# Engineering a nanobody against an Imm40 family immunity protein

The target is an Imm40 family immunity protein from Gammaproteobacteria.

Target sequence: MNIPEELKGKEITLGHLHLSEIAWRKIDALKLVGHLQSKGDFILGGDVLKKEVDGYRPNYDSWYLNQEDGDATQSAERARNYINKYPEGDYAFVFVVA

Starting nanobody, numbered sequentially rather than by an antibody scheme: EVQLVESGGGLVQPGGSLRLSCAASGFIFRAVKLYWVRQAPGKGLEWVATITSALSYTYYVDSVKGRFTISRDNAKKSLYLQMNSLRAEDTAVYYCARGRPESINREPGLINIDYRGQGTLVTVSS

Co-folded model of the target and the binder:
Amino acid sequence: MNIPEELKGKEITLGHLHLSEIAWRKIDALKLVGHLQSKGDFILGGDVLKKEVDGYRPNYDSWYLNQEDGDATQSAERARNYINKYPEGDYAFVFVVA
Amino acid sequence: EVQLVESGGGLVQPGGSLRLSCAASGFIFRAVKLYWVRQAPGKGLEWVATITSALSYTYYVDSVKGRFTISRDNAKKSLYLQMNSLRAEDTAVYYCARGRPESINREPGLINIDYRGQGTLVTVSS
């Protein structure tokens, strides 16, 4: 996935979990949602992480798009709605993109 | 239509192993958080293990840690539970389950499911 210029350097790596996925803090995650929406990408869902003493760790929270209800715009709105339920600060998000 | 079909249950002696499978259809499998839950005779539903969608990160009830392994194969739309070092207390009907579309619950072990299969019986007996 090509990282938009405004997000370069904002990546949260998960090497401490032996994972190659990239996580994004709320403000950056919302920017990424907008970028994916503008490209027509489907955001199928994602996982949530919380910053702990030893780095970001999954906190068991997630969302997913119902296959029957979505175009790319609706998938972005659902992602945005979900992410906005979290306060700014210690949360990060990983996306599943079609 | 959402379908979850468990298989691989059976009778096994203590210390033995079984591998449970769950074939899924009717939804976008790779996007969904998945669970194994179980119900022992005369008891309520117990959470066993969870695997997340984007990260495939795993969580287990304490009683099965080190003995059970949850995994998923998104290409085959399948969920698995490898059960080793089985004990009589593991006797139960085991269910594959799909998580709800949104989860805002920060505690592992809370069952937050919207579909489960019919289950597969595991009996651990001498």
């Amino acid at each position: 996935m090509n990282i938009p210029e405004e997000l370069k350097g904002k990546e949260i790596t998960l090497g401490h979990l032996h994972l190659s996925e990239i996580a994004w803090r709320k403000i950056d995650a919302l920017k990424l949602v907008g970028h994916l929406q503008s490209k027509g990408d489907f955001i199928l869902g994602g996982d949530v992480l919380k910053k702990e003493v030893d780095g970001y760790r999954p906190n068991y929270d997630s969302w997913y798009l119902n296959q029957e209800d979505g175009d790319a715009t609706q998938s972005a709105e659902r992602a945005r709605n979900y992410i906005n339920k979290y306060p700014e600060g210690d949360y990060a998000f990983v996306f599943v993109v079609a | 239509e959402v379908q979850l079909v468990e298989s691989g249950g059976g009778l096994v002696q203590p210390g033995g192993s079984l591998r449970l499978s769950c074939a899924a259809s009717g939804f976008i499998f790779r996007a969904v958080k998945l669970y194994w839950v179980r119900q022992a005779p005369g008891k309520g539903l117990e959470w066993v293990a969870t695997i997340t969608s984007a990260l495939s990160y795993t969580y287990y009830v304490d009683s099965v840690k080190g003995r059970f392994t949850i995994s998923r194969d998104n290409a085959k739309k399948s969920l698995y539970l490898q059960m080793n070092s089985l004990r009589a207390e593991d006797t139960a009907v085991y269910y594959c389950a799909r998580g709800r579309p949104e989860s805002i619950n920060r505690e592992p072990g809370l069952i937050n499911i919207d579909y489960r299969g019919q289950g597969t019986l595991v009996t651990v007996s001498s």

Every structure and binding outcome described here is a computational prediction, not a measurement.

## Step 1: Arg106→Glu

In the starting design, our first template, Arg106 of CDR3 rests against and hydrogen-bonds to target Tyr91, close to the positive charge of target Lys50. Following its substitution by glutamate, predicted affinity increases.

Glu106 forms a salt bridge with target Lys50 and still hydrogen-bonds to Tyr91. It also contacts target Asn59 and makes a backbone hydrogen bond to target Asp61, although the two acids lie close together. Relief of the repulsion from the lysine probably explains the gain. This variant becomes the template.

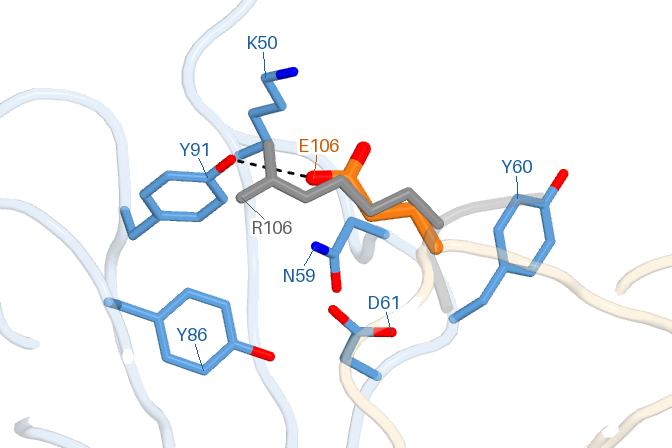
Arg106→Glu, with the old side chain in gray, the new one in orange and target residues, including Lys50, Asp61 and Tyr91, in blue. Dashes in these pictures mark polar contacts in a single prediction; the discussion ignores those that don't recur across predictions.

## Step 2: Pro101→Tyr

Pro101 of CDR3 lies against target Tyr64, and their backbones share a hydrogen bond. In silico, tyrosine here should leave affinity about the same.

Tyr101 preserves both interactions and reaches target Arg78, while binder Glu106 loses its bonds to target Lys50 and Tyr91. The gains and losses may cancel. The template keeps proline.

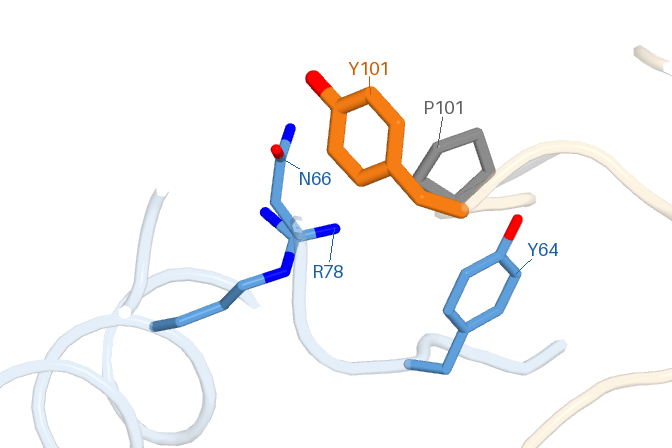
Pro101→Tyr with target Tyr64, Asn66 and Arg78.

## Step 3: Ser53→Arg

Ser53 of CDR2 hydrogen-bonds to Asp47, on a strand of the target. With arginine in its place, the binder is predicted to bind far more weakly than the template.

Arg53 forms a salt bridge with Asp47 and presses against target Gly46 and Val96. Its binder neighbors suffer, however: Thr52 loses its hydrogen bond to Asp47, Ala54 its packing on the same residue, and Leu55 its contact with target Leu14. The long side chain seems to crowd a closely fitted loop, at a cost that complementary charge cannot repay. The substitution is discarded.

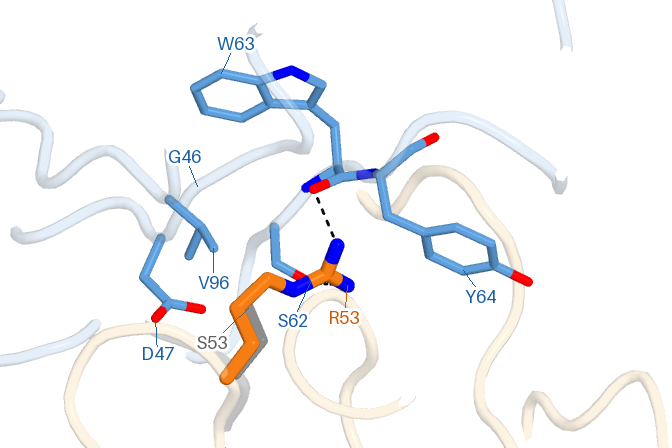
Ser53→Arg among target residues including Gly46, Asp47 and Val96.

## Step 4: Leu55→His

Leu55 of CDR2 nestles among target Leu14, Leu19, Glu21, Leu49 and Val94, with its backbone hydrogen-bonded to target Asp47. Relative to the template, histidine is expected to be detrimental to binding.

His55 touches target Leu19, Glu21, Asp47 and Val94, but gives up Leu14, Leu49 and the backbone bond. Binder Thr52 also loses its bond to Asp47. A flat, polar ring is probably a poor match for this largely aliphatic pocket, and leucine stays.

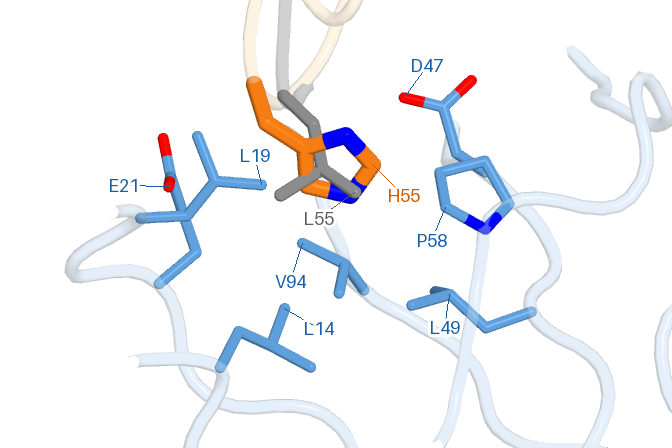
Leu55→His among target residues including Leu14, Leu19, Leu49 and Val94.

## Step 5: Lys33→Trp

Lys33 of CDR1 donates a hydrogen bond to the backbone of Tyr60, in a target loop. In the predictions, tryptophan here appears to compromise binding severely.

Trp33 lies against target Asp47, Tyr60, Asp61 and Ser62, and hydrogen-bonds to Asp47 and Ser62. Yet the lysine's bond disappears, as do the bonds from binder Thr52 and Leu55 to Asp47 and the salt bridge from binder Glu106 to target Lys50. As in step 3, a bulky residue seems to win its own contacts by disturbing those of CDR2. Lysine is retained.

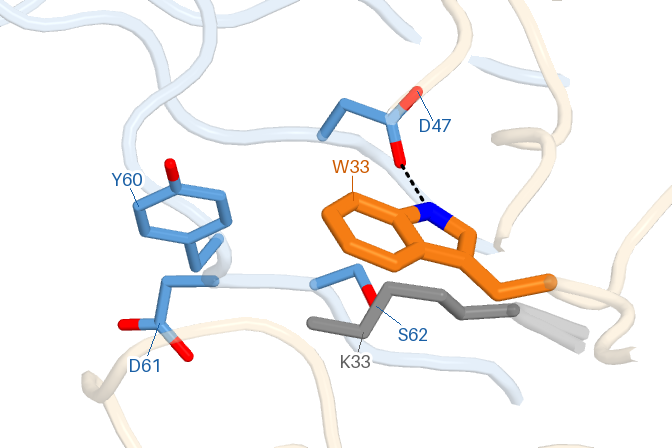
Lys33→Trp with target Asp47, Tyr60, Asp61 and Ser62.

## Step 6: Ile104→Tyr

Ile104 of CDR3 leans on target Lys85 and Tyr86. After substitution by tyrosine, computed affinity is maintained at about the template's level.

Tyr104 keeps both contacts and adds a hydrogen bond to the backbone of Lys85. Such a bond may bring little if it merely replaces one to water. The template is unchanged.

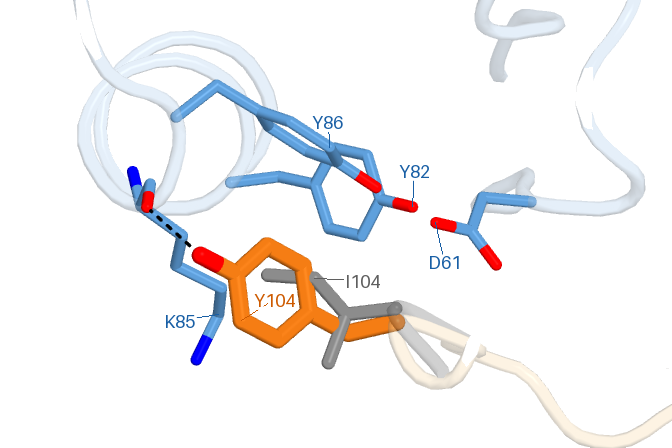
Ile104→Tyr with target Asp61, Tyr82, Lys85 and Tyr86.

## Step 7: Ser103→His

Ser103 of CDR3 hydrogen-bonds through its backbone to target Tyr82 and to the backbone of target Ser62, which its hydroxyl also engages. In silico, histidine should not appreciably alter affinity.

His103 lacks the hydroxyl but retains the backbone bonds and touches target Asp61. Elsewhere, binder Thr50 engages target Tyr60, and binder Glu106 lets go of target Lys50 and Tyr91. The main chain probably matters more than the side chain at position 103. Serine remains.

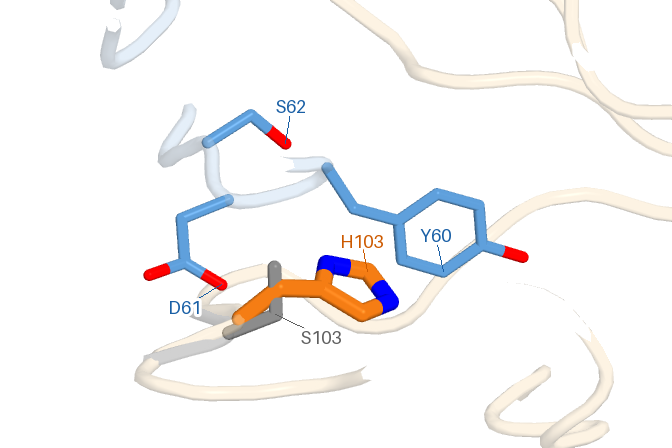
Ser103→His with target Tyr60, Asp61 and Ser62.

## Step 8: Ser53→Ala

Alanine at position 53 of CDR2 removes the hydroxyl through which serine bonds to target Asp47. This binder is predicted to bind more strongly than the template.

Ala53 only grazes target Asp47 and Val96, so the contacts do not explain the gain. One possibility is that the serine's hydrogen bond does not repay the cost of stripping water from its hydroxyl. Taken with step 3, the result suggests a tight site suited to a small residue. Ala53 joins Glu106 in the template.

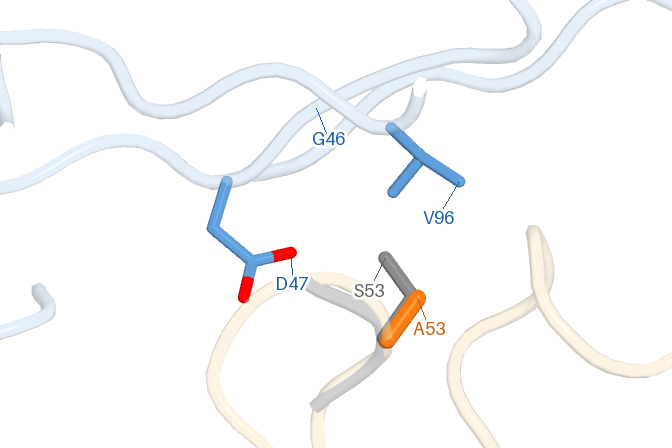
Ser53→Ala with target Gly46, Asp47 and Val96.

## Step 9: Ile104→Lys

Binder Ile104, still resting on target Lys85 and Tyr86, is now replaced by lysine. The substitution is expected to be neutral for binding.

Lys104 touches the same residues, perhaps using its methylene chain in place of the isoleucine's hydrocarbon surface. Aliphatic, aromatic and charged side chains thus fare similarly here. The template keeps isoleucine.

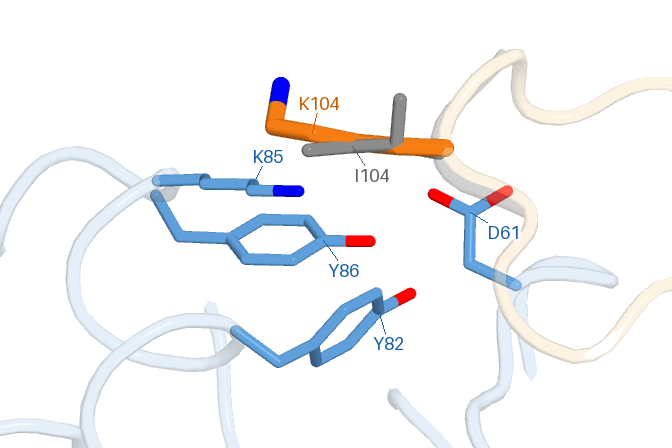
Ile104→Lys with target Asp61, Tyr82, Lys85 and Tyr86.

## Step 10: Thr52→Arg

Thr52 of CDR2 hydrogen-bonds to target Asp47. As modelled, substitution by arginine appears to weaken binding.

Arg52 forms a salt bridge with Asp47, contacts target Pro58 and bonds to the backbones of target Asn59 and Asp61. Binder Leu55 meanwhile gains contact with Asp47 and loses target Leu14. The new bonds look favorable, so the reason is uncertain, but burying a large charged group and shifting the leucine may outweigh them. Threonine stays.

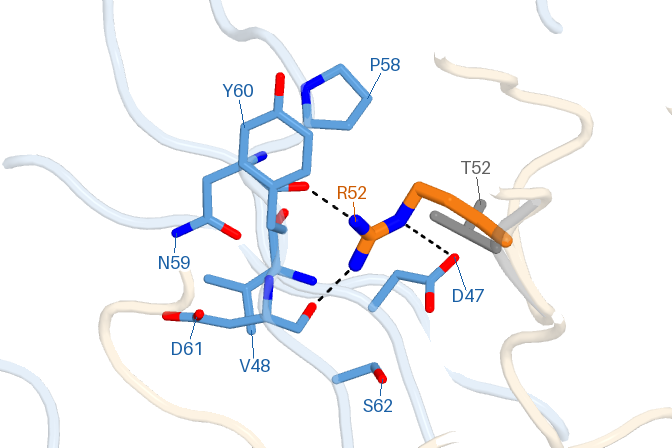
Thr52→Arg among target residues including Asp47, Pro58, Asn59 and Asp61.

## Step 11: Arg100→Phe

Arg100 of CDR3 makes only glancing contact with target Tyr64. With phenylalanine in its place, predicted affinity rises above that of the template.

Phe100 also just brushes Tyr64, and the contact changes lie elsewhere. Binder Thr50 now touches and hydrogen-bonds to target Tyr60, while binder Ser103 trades its side-chain bond to target Ser62 for contact with target Asp61. The benefit may therefore be indirect, arising from the way CDR3 settles. Phe100 is carried into the template.

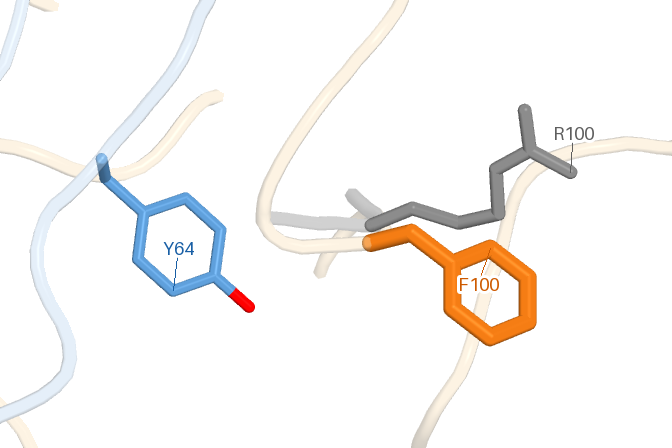
Arg100→Phe with target Tyr64.

## Step 12: Glu102→Ser

Glu102 of CDR3 faces a target helix, lying against its Arg78 and Tyr82 and forming salt bridges with its Arg78 and Lys85. In silico, serine here should lower affinity.

Ser102 retains only the Tyr82 contact, and binder Ser103 parts from target Asp61. A short, neutral side chain cannot pair with the helix's positive charges, which likely accounts for the loss. Glutamate is retained.

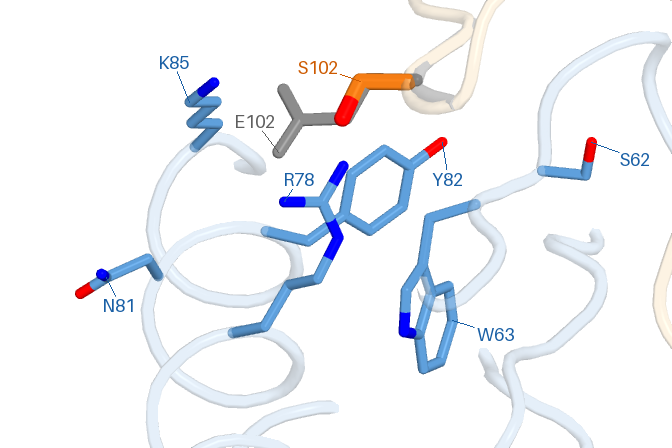
Glu102→Ser among target residues including Arg78, Tyr82 and Lys85.

## Step 13: Glu107→Lys

Glu107 of CDR3 scarcely reaches target Tyr60, and lysine reverses its charge. The resulting binder is predicted to bind about as strongly as the template.

Lys107 is equally peripheral. Unlike positions 102 and 106, this one contacts no charged target residue, which may explain its indifference. The substitution is not kept.

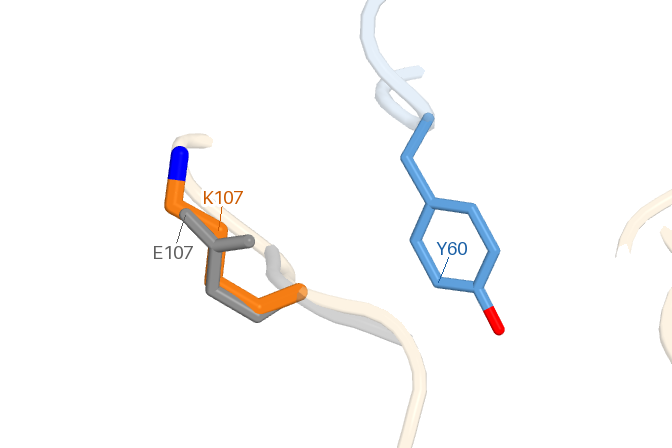
Glu107→Lys with target Tyr60.

## Step 14: Thr50→Asp

Thr50 of CDR2 sits against target Tyr60 and hydrogen-bonds to it. Aspartate here is computed to be detrimental to binding.

Asp50 loses the bond and nearly all contact with the tyrosine, and binder Ser103 no longer rests on target Asp61. A carboxylate is costly to remove from water and lacks threonine's methyl group, so it probably suits an aromatic neighbor less well. The template keeps threonine.

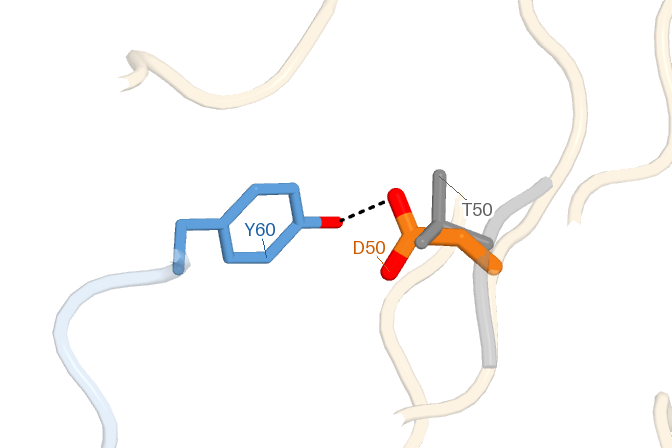
Thr50→Asp with target Tyr60.

## Step 15: Pro108→Gly

Pro108 of CDR3 also lies against target Tyr60. Judging from the predictions, substitution by glycine appears to impair binding.

Gly108 hardly meets the tyrosine, which also loses its hydrogen bond with binder Thr50 and its contact with binder Glu106. A new backbone bond from binder Ala53 to target Asp47 evidently does not compensate. Proline probably supplies both a nonpolar surface and a stiffer loop, and it remains in place.

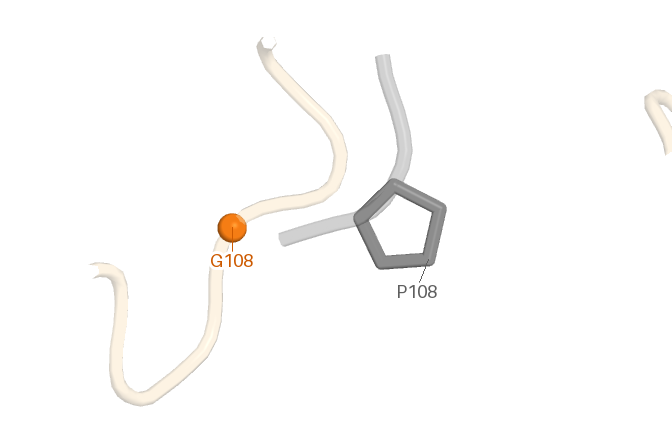
Pro108→Gly, with the previous binder superimposed on the new pose.

## Step 16: Arg30→Asn

Arg30 of CDR1 contacts target Val96 and hydrogen-bonds to the backbone of target Val97. Following substitution by asparagine, predicted affinity is essentially maintained.

Asn30 loses the hydrogen bond and only skims target Leu44 and Val96. The arginine's contacts seem to contribute little, perhaps because immobilizing a flexible side chain offsets their value. The template is unchanged.

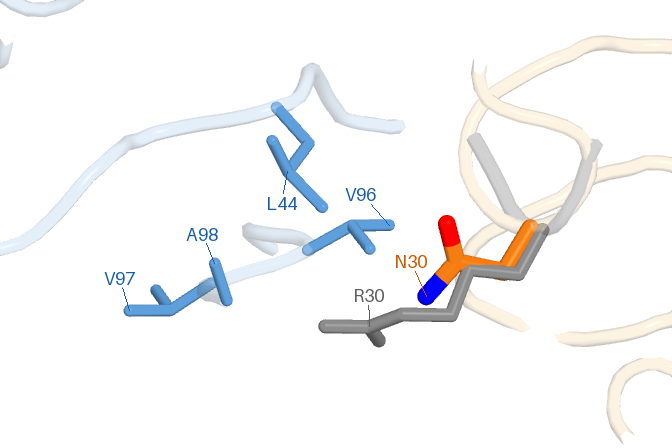
Arg30→Asn with target Leu44, Val96, Val97 and Ala98.

## The final design

The best design combines Ser53→Ala, Arg100→Phe and Arg106→Glu. It is predicted to bind far better than the starting nanobody, and its interface is modelled with confidence.

Final sequence: EVQLVESGGGLVQPGGSLRLSCAASGFIFRAVKLYWVRQAPGKGLEWVATITAALSYTYYVDSVKGRFTISRDNAKKSLYLQMNSLRAEDTAVYYCARGFPESINEEPGLINIDYRGQGTLVTVSS

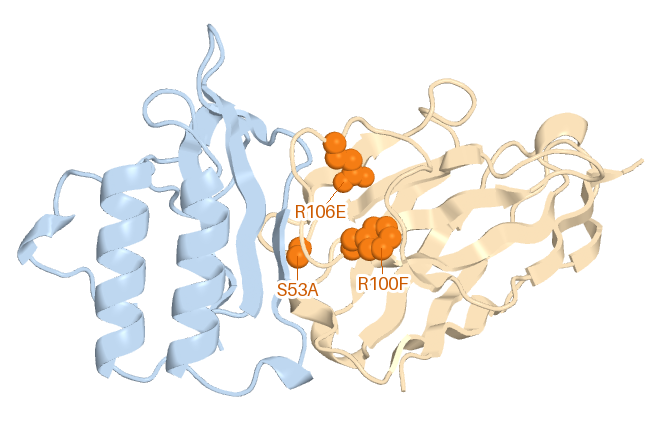
The final complex, with the target in pale blue, the binder in pale orange and the substituted side chains as orange spheres.

## What this target wants from a binder

In CDR2, the predictions favor a compact fit around target Asp47, which is held by binder Thr52 and the backbones of Ala54 and Leu55. Alanine is the best residue tried at binder position 53, and the target's hydrophobic pocket prefers leucine to histidine at 55. Arginine at 52 or 53, and tryptophan at 33 in CDR1, are disfavored despite the bonds they add.

Around target Tyr60, the models favor binder Lys33 bonding to its backbone, with Thr50 and Pro108 packed against it. An acid at 50 and glycine at 108 are best avoided.

CDR3 grips target Asp61, Ser62 and Tyr64 largely through its own backbone, consistent with the tolerated substitutions at binder positions 101 and 103. The predictions favor glutamate at 102, facing target Arg78 and Lys85, and glutamate over arginine at 106. The latter's salt bridge to target Lys50 is absent from the final model, so avoiding a positive charge there may matter more than forming the pair. Phenylalanine is favored over arginine at 100, although it makes little direct contact. The substitutions tried at binder positions 30, 104 and 107 leave predicted binding about the same.